Nanobody substitutions against tRNA (guanine(46)-N(7))-methyltransferase

The target is a tRNA (guanine(46)-N(7))-methyltransferase from Bacillota. The site spans a helix rich in acidic residues, a largely hydrophobic strand and nearby loops.

Target sequence: MELSNVRAIPTNIEKIDEFFNENSISRIYINFCNPWPKKRHHKRRLTHPNFLAKYNKLLVEEGEIHFKTDDDNLFEASLEYFNENGFEVILITYDLANFDYPQNIETEYENKFKSLGIKIKFLIAKKK

Starting nanobody (VHH): EVQLQASGGGFVQPGGSLRLSCAASGSTISGYIIGWFRQAPGKEREFVSAILSSSGKLSYYADSVKGRFTISRDNSKNTVYLQMNSLRAEDTATYYCAPSYYLSGTWIPYYWGQGTQVTVSS

Predicted complex (target, then binder):
Amino acid sequence: MELSNVRAIPTNIEKIDEFFNENSISRIYINFCNPWPKKRHHKRRLTHPNFLAKYNKLLVEEGEIHFKTDDDNLFEASLEYFNENGFEVILITYDLANFDYPQNIETEYENKFKSLGIKIKFLIAKKK
Amino acid sequence: EVQLQASGGGFVQPGGSLRLSCAASGSTISGYIIGWFRQAPGKEREFVSAILSSSGKLSYYADSVKGRFTISRDNSKNTVYLQMNSLRAEDTATYYCAPSYYLSGTWIPYYWGQGTQVTVSS
Repeated sequence: MELSNVRAIPTNIEKIDEFFNENSISRIYINFCNPWPKKRHHKRRLTHPNFLAKYNKLLVEEGEIHFKTDDDNLFEASLEYFNENGFEVILITYDLANFDYPQNIETEYENKFKSLGIKIKFLIAKKK
Repeated sequence: EVQLQASGGGFVQPGGSLRLSCAASGSTISGYIIGWFRQAPGKEREFVSAILSSSGKLSYYADSVKGRFTISRDNSKNTVYLQMNSLRAEDTATYYCAPSYYLSGTWIPYYWGQGTQVTVSS
């Protein structure tokens, strides 16, 4: 079964590989996750290398992660995480609203940030 | 909406240096990826460099300019700079800066403003 949208499993995200076979997911969406700005909490970020290793095993060849955030520090750190941990970043924009992306599905957070003039950062990372 | 103005071009001998400026108005540059592009006569516009953060840690360069050009930004002056060292005749072009995004190996400007001419000749 291919999944086009994966919500974080709130109580056992570290066990996501127990719910899915390897090479079984075509696309993972990470939308507006907690940025965990304090260094001691960085391992809780859904884009942290520990999670990327799990996502890499679960994704099909050429599988993608689509990542949206309003937080600049999380976005820039996540670019480094993806680049260093088995992904190729194929799209980077700091302003998703001005980017013509027809597959974009707006969330309530996205609409709220747009109304406040807060730009949404977006990237697509492809499994190598 | 950010408006960008490139400046600082001129005539320079091979091996020389120039610093280009990309000054912003209408918005701050801190929320944008800023790219430098150039176009030589009779050629298509090509990517030169892009900067994502004020630290310069997330900076990108075309292979032809790596080691010679340095992109930086000063958010307090709302300006991005392109320091061009060890200039060659092949660097002769009109240089443009633009808010940009990255797609599949290519940096893409949202628009083109007026450029600044750089001429490298003995």

Residues are numbered sequentially along each chain, not by an antibody scheme. All structures and binding changes come from a prediction model's assessment of each variant's interface, not from measurement. The baseline is the best design so far.

Trial 1 changes serine 104 to leucine and tyrosine 110 to aspartate, both in CDR3. Once these substitutions are made, the predicted interaction is strengthened. Leu104 keeps the backbone hydrogen bond to target Ile90 and adds nonpolar contact with it. Asp110 has no steady partner, whereas the tyrosine reached target Thr93 and Asn98. Either change could be responsible, and both enter the baseline.

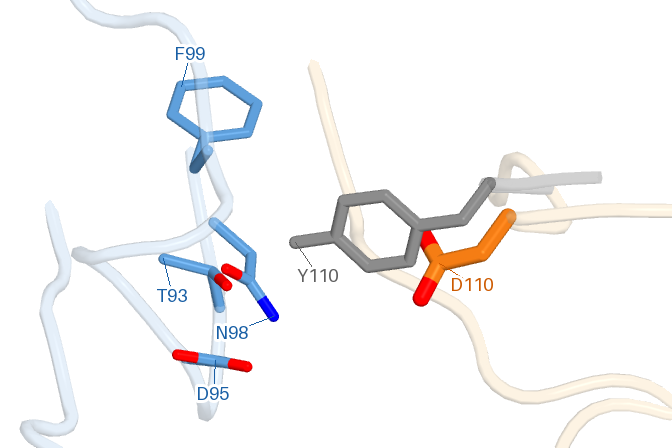
Tyrosine 110 to aspartate near target Thr93 and Asn98, with the old side chain gray, the new one orange and target residues blue. The close-ups each come from a single predicted structure, whose polar contacts are dashed; the text goes by what most predictions agree on, which may be fewer bonds.

Trial 2, tyrosine 102 to phenylalanine and leucine 103 to tyrosine in CDR3: predicted binding is about level with the baseline, which stays. Phe102 still lies against target Ile90 and Ile92, with a backbone hydrogen bond to the latter, and Tyr103 still meets target Leu91. The hydroxyl of Tyr102 therefore seems dispensable.

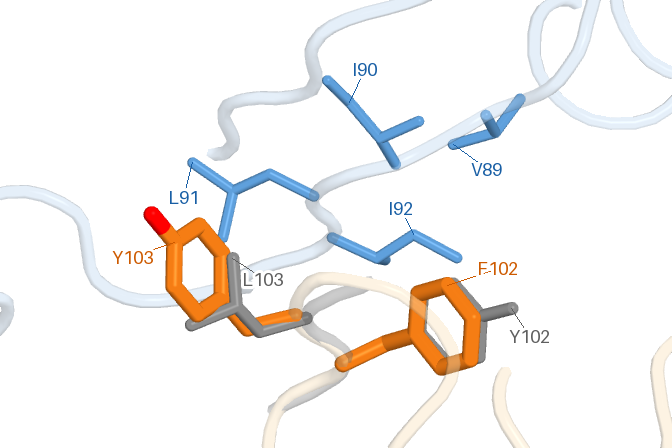
Tyrosine 102 to phenylalanine and leucine 103 to tyrosine, beside target Ile90, Leu91 and Ile92.

In trial 3, leucine 52 to isoleucine in CDR2 with leucine 104 to phenylalanine probably impairs modelled binding. Phe104 keeps the leucine's contacts. Ile52 leaves target Glu76 and reaches Leu79 and Ile92, while binder Ser54 and Ser55 lose contacts with the helix. Isoleucine's branching near the backbone may shift CDR2, though neither substitution is tested alone.

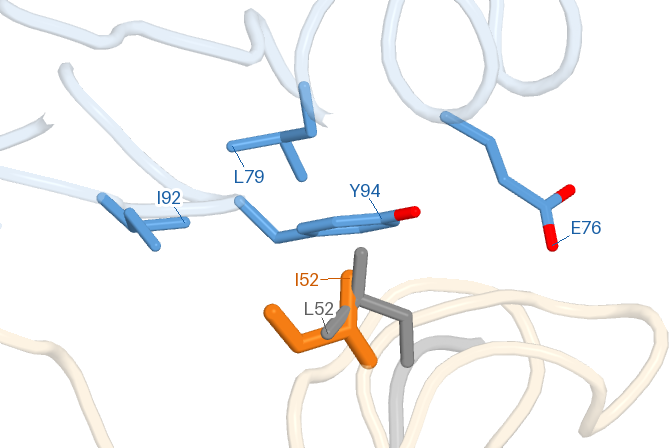
Leucine 52 to isoleucine, among target Glu76, Leu79, Ile92 and Tyr94.

In trial 4, tyrosine 32 to arginine in CDR1 appears detrimental to predicted binding. The ring rested against target Lys119, and arginine instead puts a positive charge beside that lysine. Repulsion is a likely cause, and CDR2 also loses contacts with target Asp72 and Glu76.

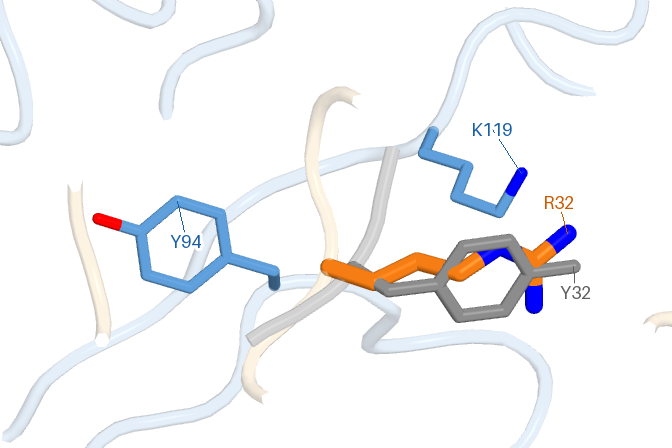
Tyrosine 32 to arginine, near target Tyr94 and Lys119.

Trial 5 changes tyrosine 102 to glycine and leucine 103 to asparagine. With these in place, the computed interaction is severely undermined. The old residues covered target Ile90, Leu91 and Ile92, and the variant cannot be placed reliably. A flexible glycine and a polar amide presumably offer this hydrophobic strand too little.

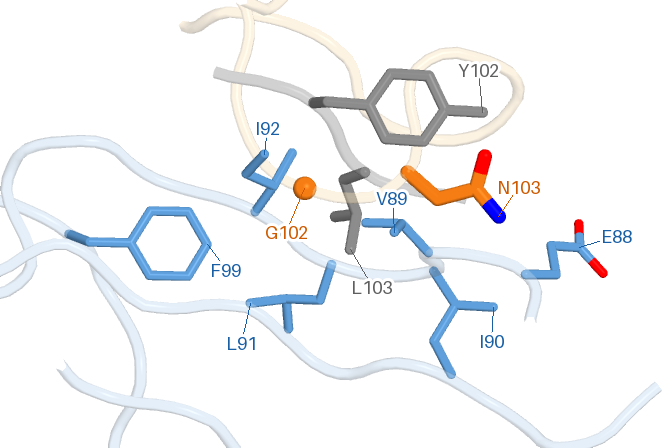
Tyrosine 102 to glycine and leucine 103 to asparagine, by target Ile90, Leu91 and Ile92.

Trial 6, serine 53 to tyrosine in CDR2: predicted binding rises above the baseline. The serine had no steady partner, but the tyrosine reaches target Asp72 and Lys121, plausibly filling empty space. Binder Tyr32 also gains contact with target Tyr94 and a hydrogen bond to Lys119, although some CDR2 contacts lapse. Tyr53 joins the baseline.

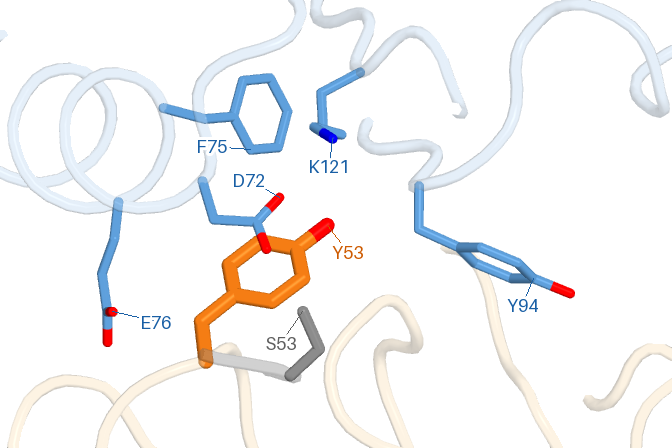
Serine 53 to tyrosine, near target Asp72, Phe75 and Lys121.

In trial 7, tyrosine 53 to glutamine with leucine 103 to valine is expected to impair binding greatly. Gln53 retains target Asp72 but loses Lys121. Val103 meets target Phe99, whereas the leucine only grazed the strand. Losing the ring would fit trial 6, but the valine may contribute.

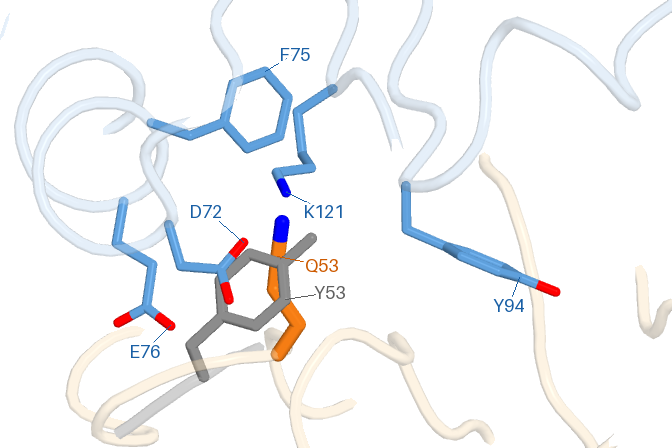
Tyrosine 53 to glutamine, near target Asp72 and Lys121.

In trial 8, tyrosine 102 to leucine appears highly detrimental to modelled binding. Leucine keeps the backbone hydrogen bond and the contacts with target Ile90 and Ile92, even adding Leu91, so local contacts do not explain the drop. Binder Tyr32 no longer rests against target Tyr94 and Lys119, suggesting that a ring at 102 helps seat the other loops.

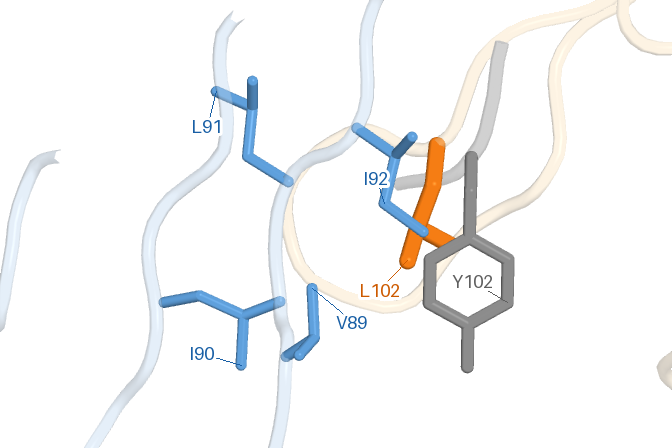
Tyrosine 102 to leucine, beside target Ile90, Leu91 and Ile92.

Trial 9 changes tyrosine 102 to serine. Once this is done, the predicted interaction is greatly weakened, and no dependable arrangement of the complex emerges. Serine is probably too small and polar to replace the ring over target Ile90 and Ile92.

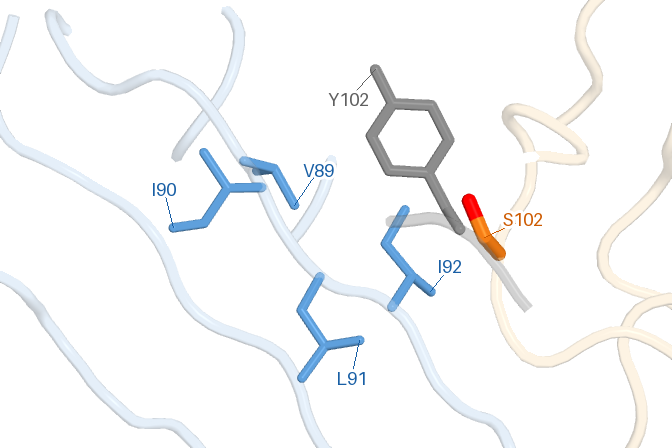
Tyrosine 102 to serine, laid onto the baseline pose beside target Ile90 and Ile92.

Trial 10, proline 99 to tryptophan in CDR3: computed binding falls far below the baseline. The proline sat against target Tyr94, and the variant finds no convincing placement. Tryptophan may crowd that spot, or the loop may need proline's rigidity.

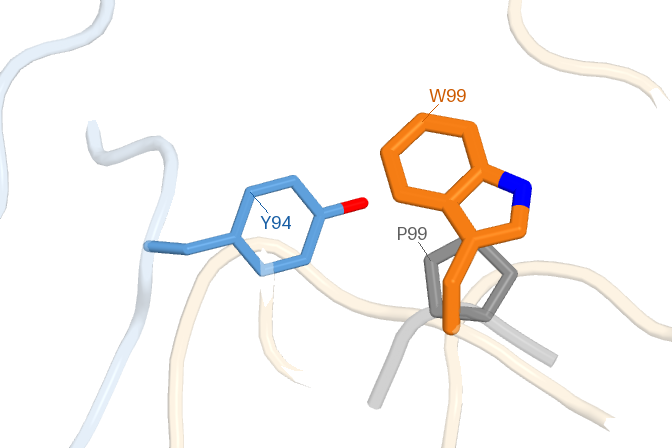
Proline 99 to tryptophan, laid onto the baseline pose beside target Tyr94.

In trial 11, aspartate 110 to tyrosine probably impairs predicted binding by a wide margin. In the current baseline, Asp110 hydrogen-bonds to target Tyr94. The restored tyrosine bonds to target Thr93 instead, and binder Tyr53 loses target Lys121. This reversal isolates the value of aspartate here, perhaps as a compact hydrogen-bond acceptor.

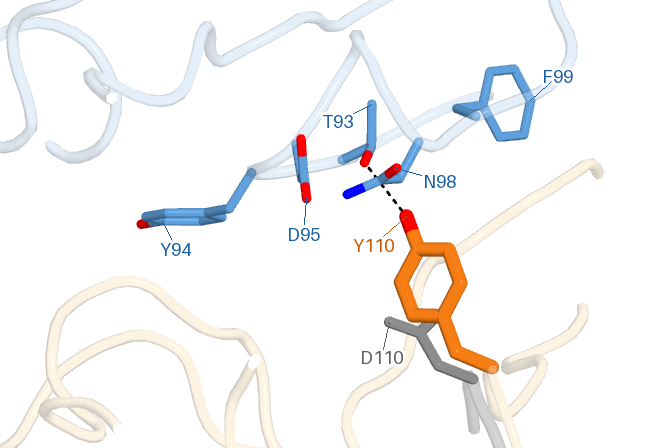
Aspartate 110 to tyrosine, near target Thr93 and Tyr94.

In trial 12, tyrosine 32 to phenylalanine with proline 99 to arginine appears very damaging to computed binding. Lacking the hydroxyl, Phe32 loses the hydrogen bond to target Lys119 and only brushes it. Neither new residue keeps contact with target Tyr94. Either substitution could account for the result.

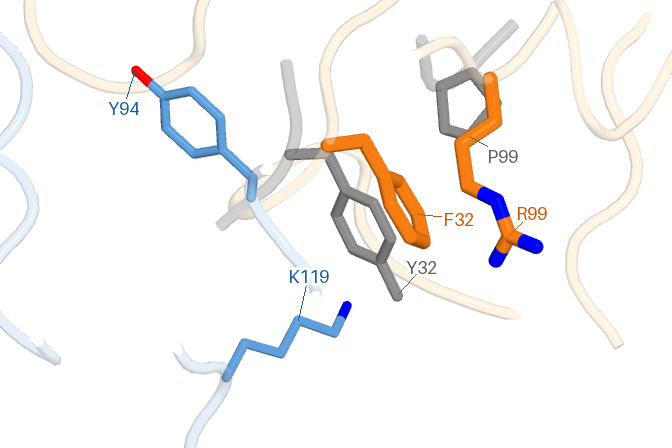
Tyrosine 32 to phenylalanine and proline 99 to arginine, near target Tyr94 and Lys119.

Trial 13 changes lysine 57 to arginine in CDR2 and proline 99 to tyrosine. With both made, the modelled interaction is badly undermined, and the binder's position becomes uncertain. Lys57 only skimmed target Glu76 and Glu80, and arginine preserves its charge, so losing the proline against target Tyr94 is the likelier cause, in line with trial 10.

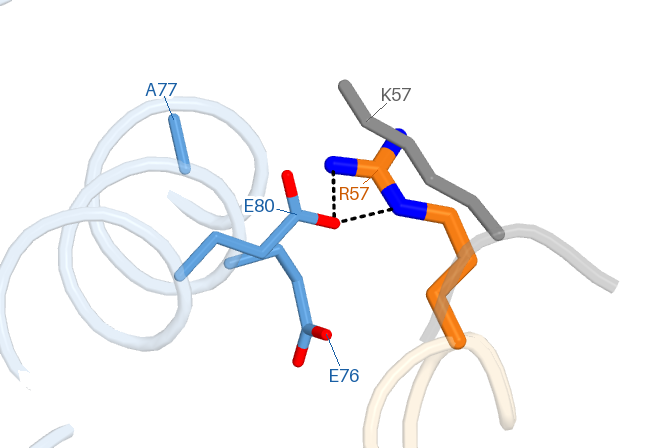
Lysine 57 to arginine, near target Glu76, Ala77 and Glu80.

Trial 14, serine 54 to threonine in CDR2 and tyrosine 101 to phenylalanine in CDR3: predicted binding is essentially flat, and the baseline stays. Thr54 preserves the hydrogen bonding to target Glu76, and Phe101 still lies against target Thr93 and Phe99. Each apparently keeps the useful group, a hydroxyl at 54 and a ring at 101.

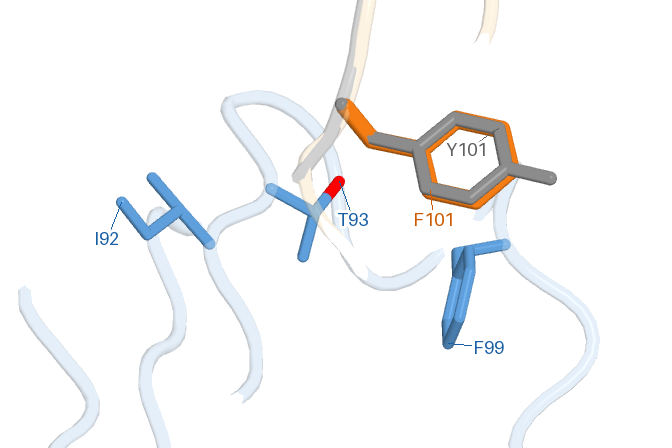
Tyrosine 101 to phenylalanine, beside target Thr93 and Phe99.

In trial 15, isoleucine 33 to leucine in CDR1 with tyrosine 102 to methionine is expected to impair binding sharply. Leu33 still touches target Tyr94, and Met102 keeps the strand contacts while adding target Val89. Elsewhere, binder Tyr53 and Trp107 lose target Lys121 and Ile92 respectively. A flexible chain may replace the ring poorly, echoing trial 8, though Leu33 could also matter.

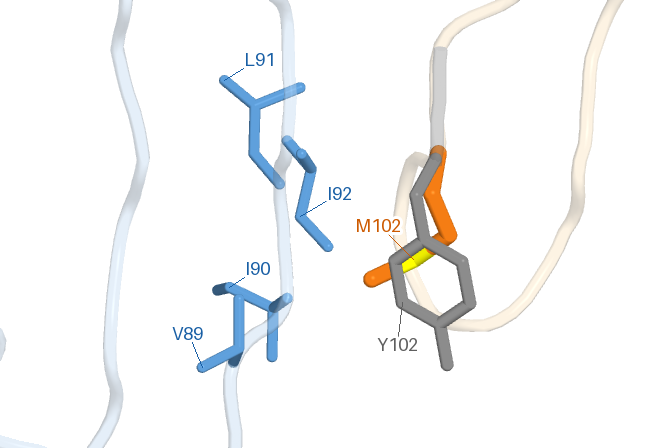
Tyrosine 102 to methionine, beside target Val89, Ile90 and Ile92.

In trial 16, tyrosine 32 to valine with serine 54 to tyrosine appears strongly detrimental to predicted binding. The short valine loses target Tyr94 and scarcely reaches Lys119. Tyr54 lies against target Asp72 and Glu76, keeping the backbone hydrogen bond to Glu76 but not the side-chain one. Both changes remove polar links, so either may be costly.

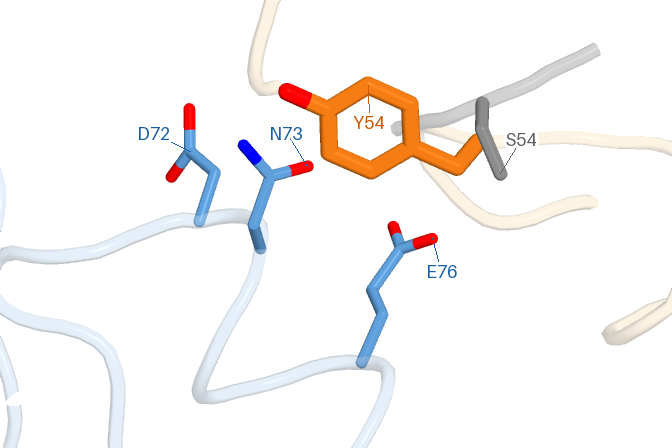
Serine 54 to tyrosine, near target Asp72, Asn73 and Glu76.

The best design is that of trial 6, carrying serine 53 to tyrosine, serine 104 to leucine and tyrosine 110 to aspartate. It is predicted to bind far better than the start, with moderate confidence in the modelled interface.

Final nanobody: EVQLQASGGGFVQPGGSLRLSCAASGSTISGYIIGWFRQAPGKEREFVSAILYSSGKLSYYADSVKGRFTISRDNSKNTVYLQMNSLRAEDTATYYCAPSYYLLGTWIPDYWGQGTQVTVSS

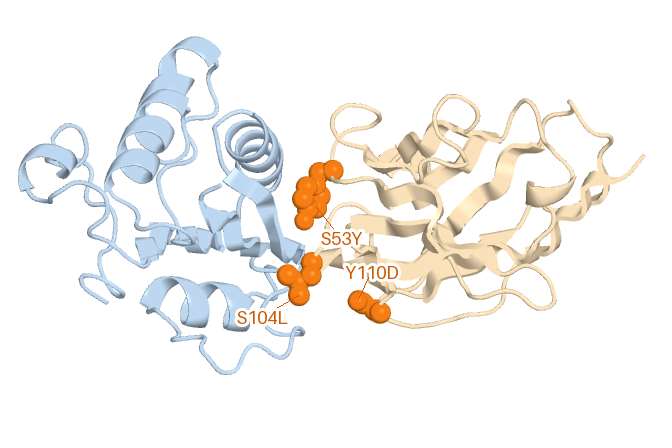
The final complex, with the target pale blue, the binder pale orange and side chains that differ from the start as orange spheres.

The predictions favor a binder whose CDR3 pairs with the target strand, through backbone hydrogen bonds from positions 102 and 104 to target Ile92 and Ile90. They favor aromatic rings at 102, over those isoleucines, and at 101, against target Thr93 and Phe99, with phenylalanine apparently acceptable at either. Leucine is retained at 104, though its own contribution is untested.

Around target Tyr94, the preferred binder residues are Pro99, Asp110 and Tyr32, which also bonds to target Lys119. In CDR2, they are a tyrosine at 53, spanning target Asp72 and Lys121, and a small hydroxyl-bearing residue at 54 for target Glu76, with binder Leu52 and Leu58 lying along the helix.

The predictions argue against nonaromatic residues at 102, bulky replacements for Pro99, a positive charge at 32 and a return to tyrosine at 110.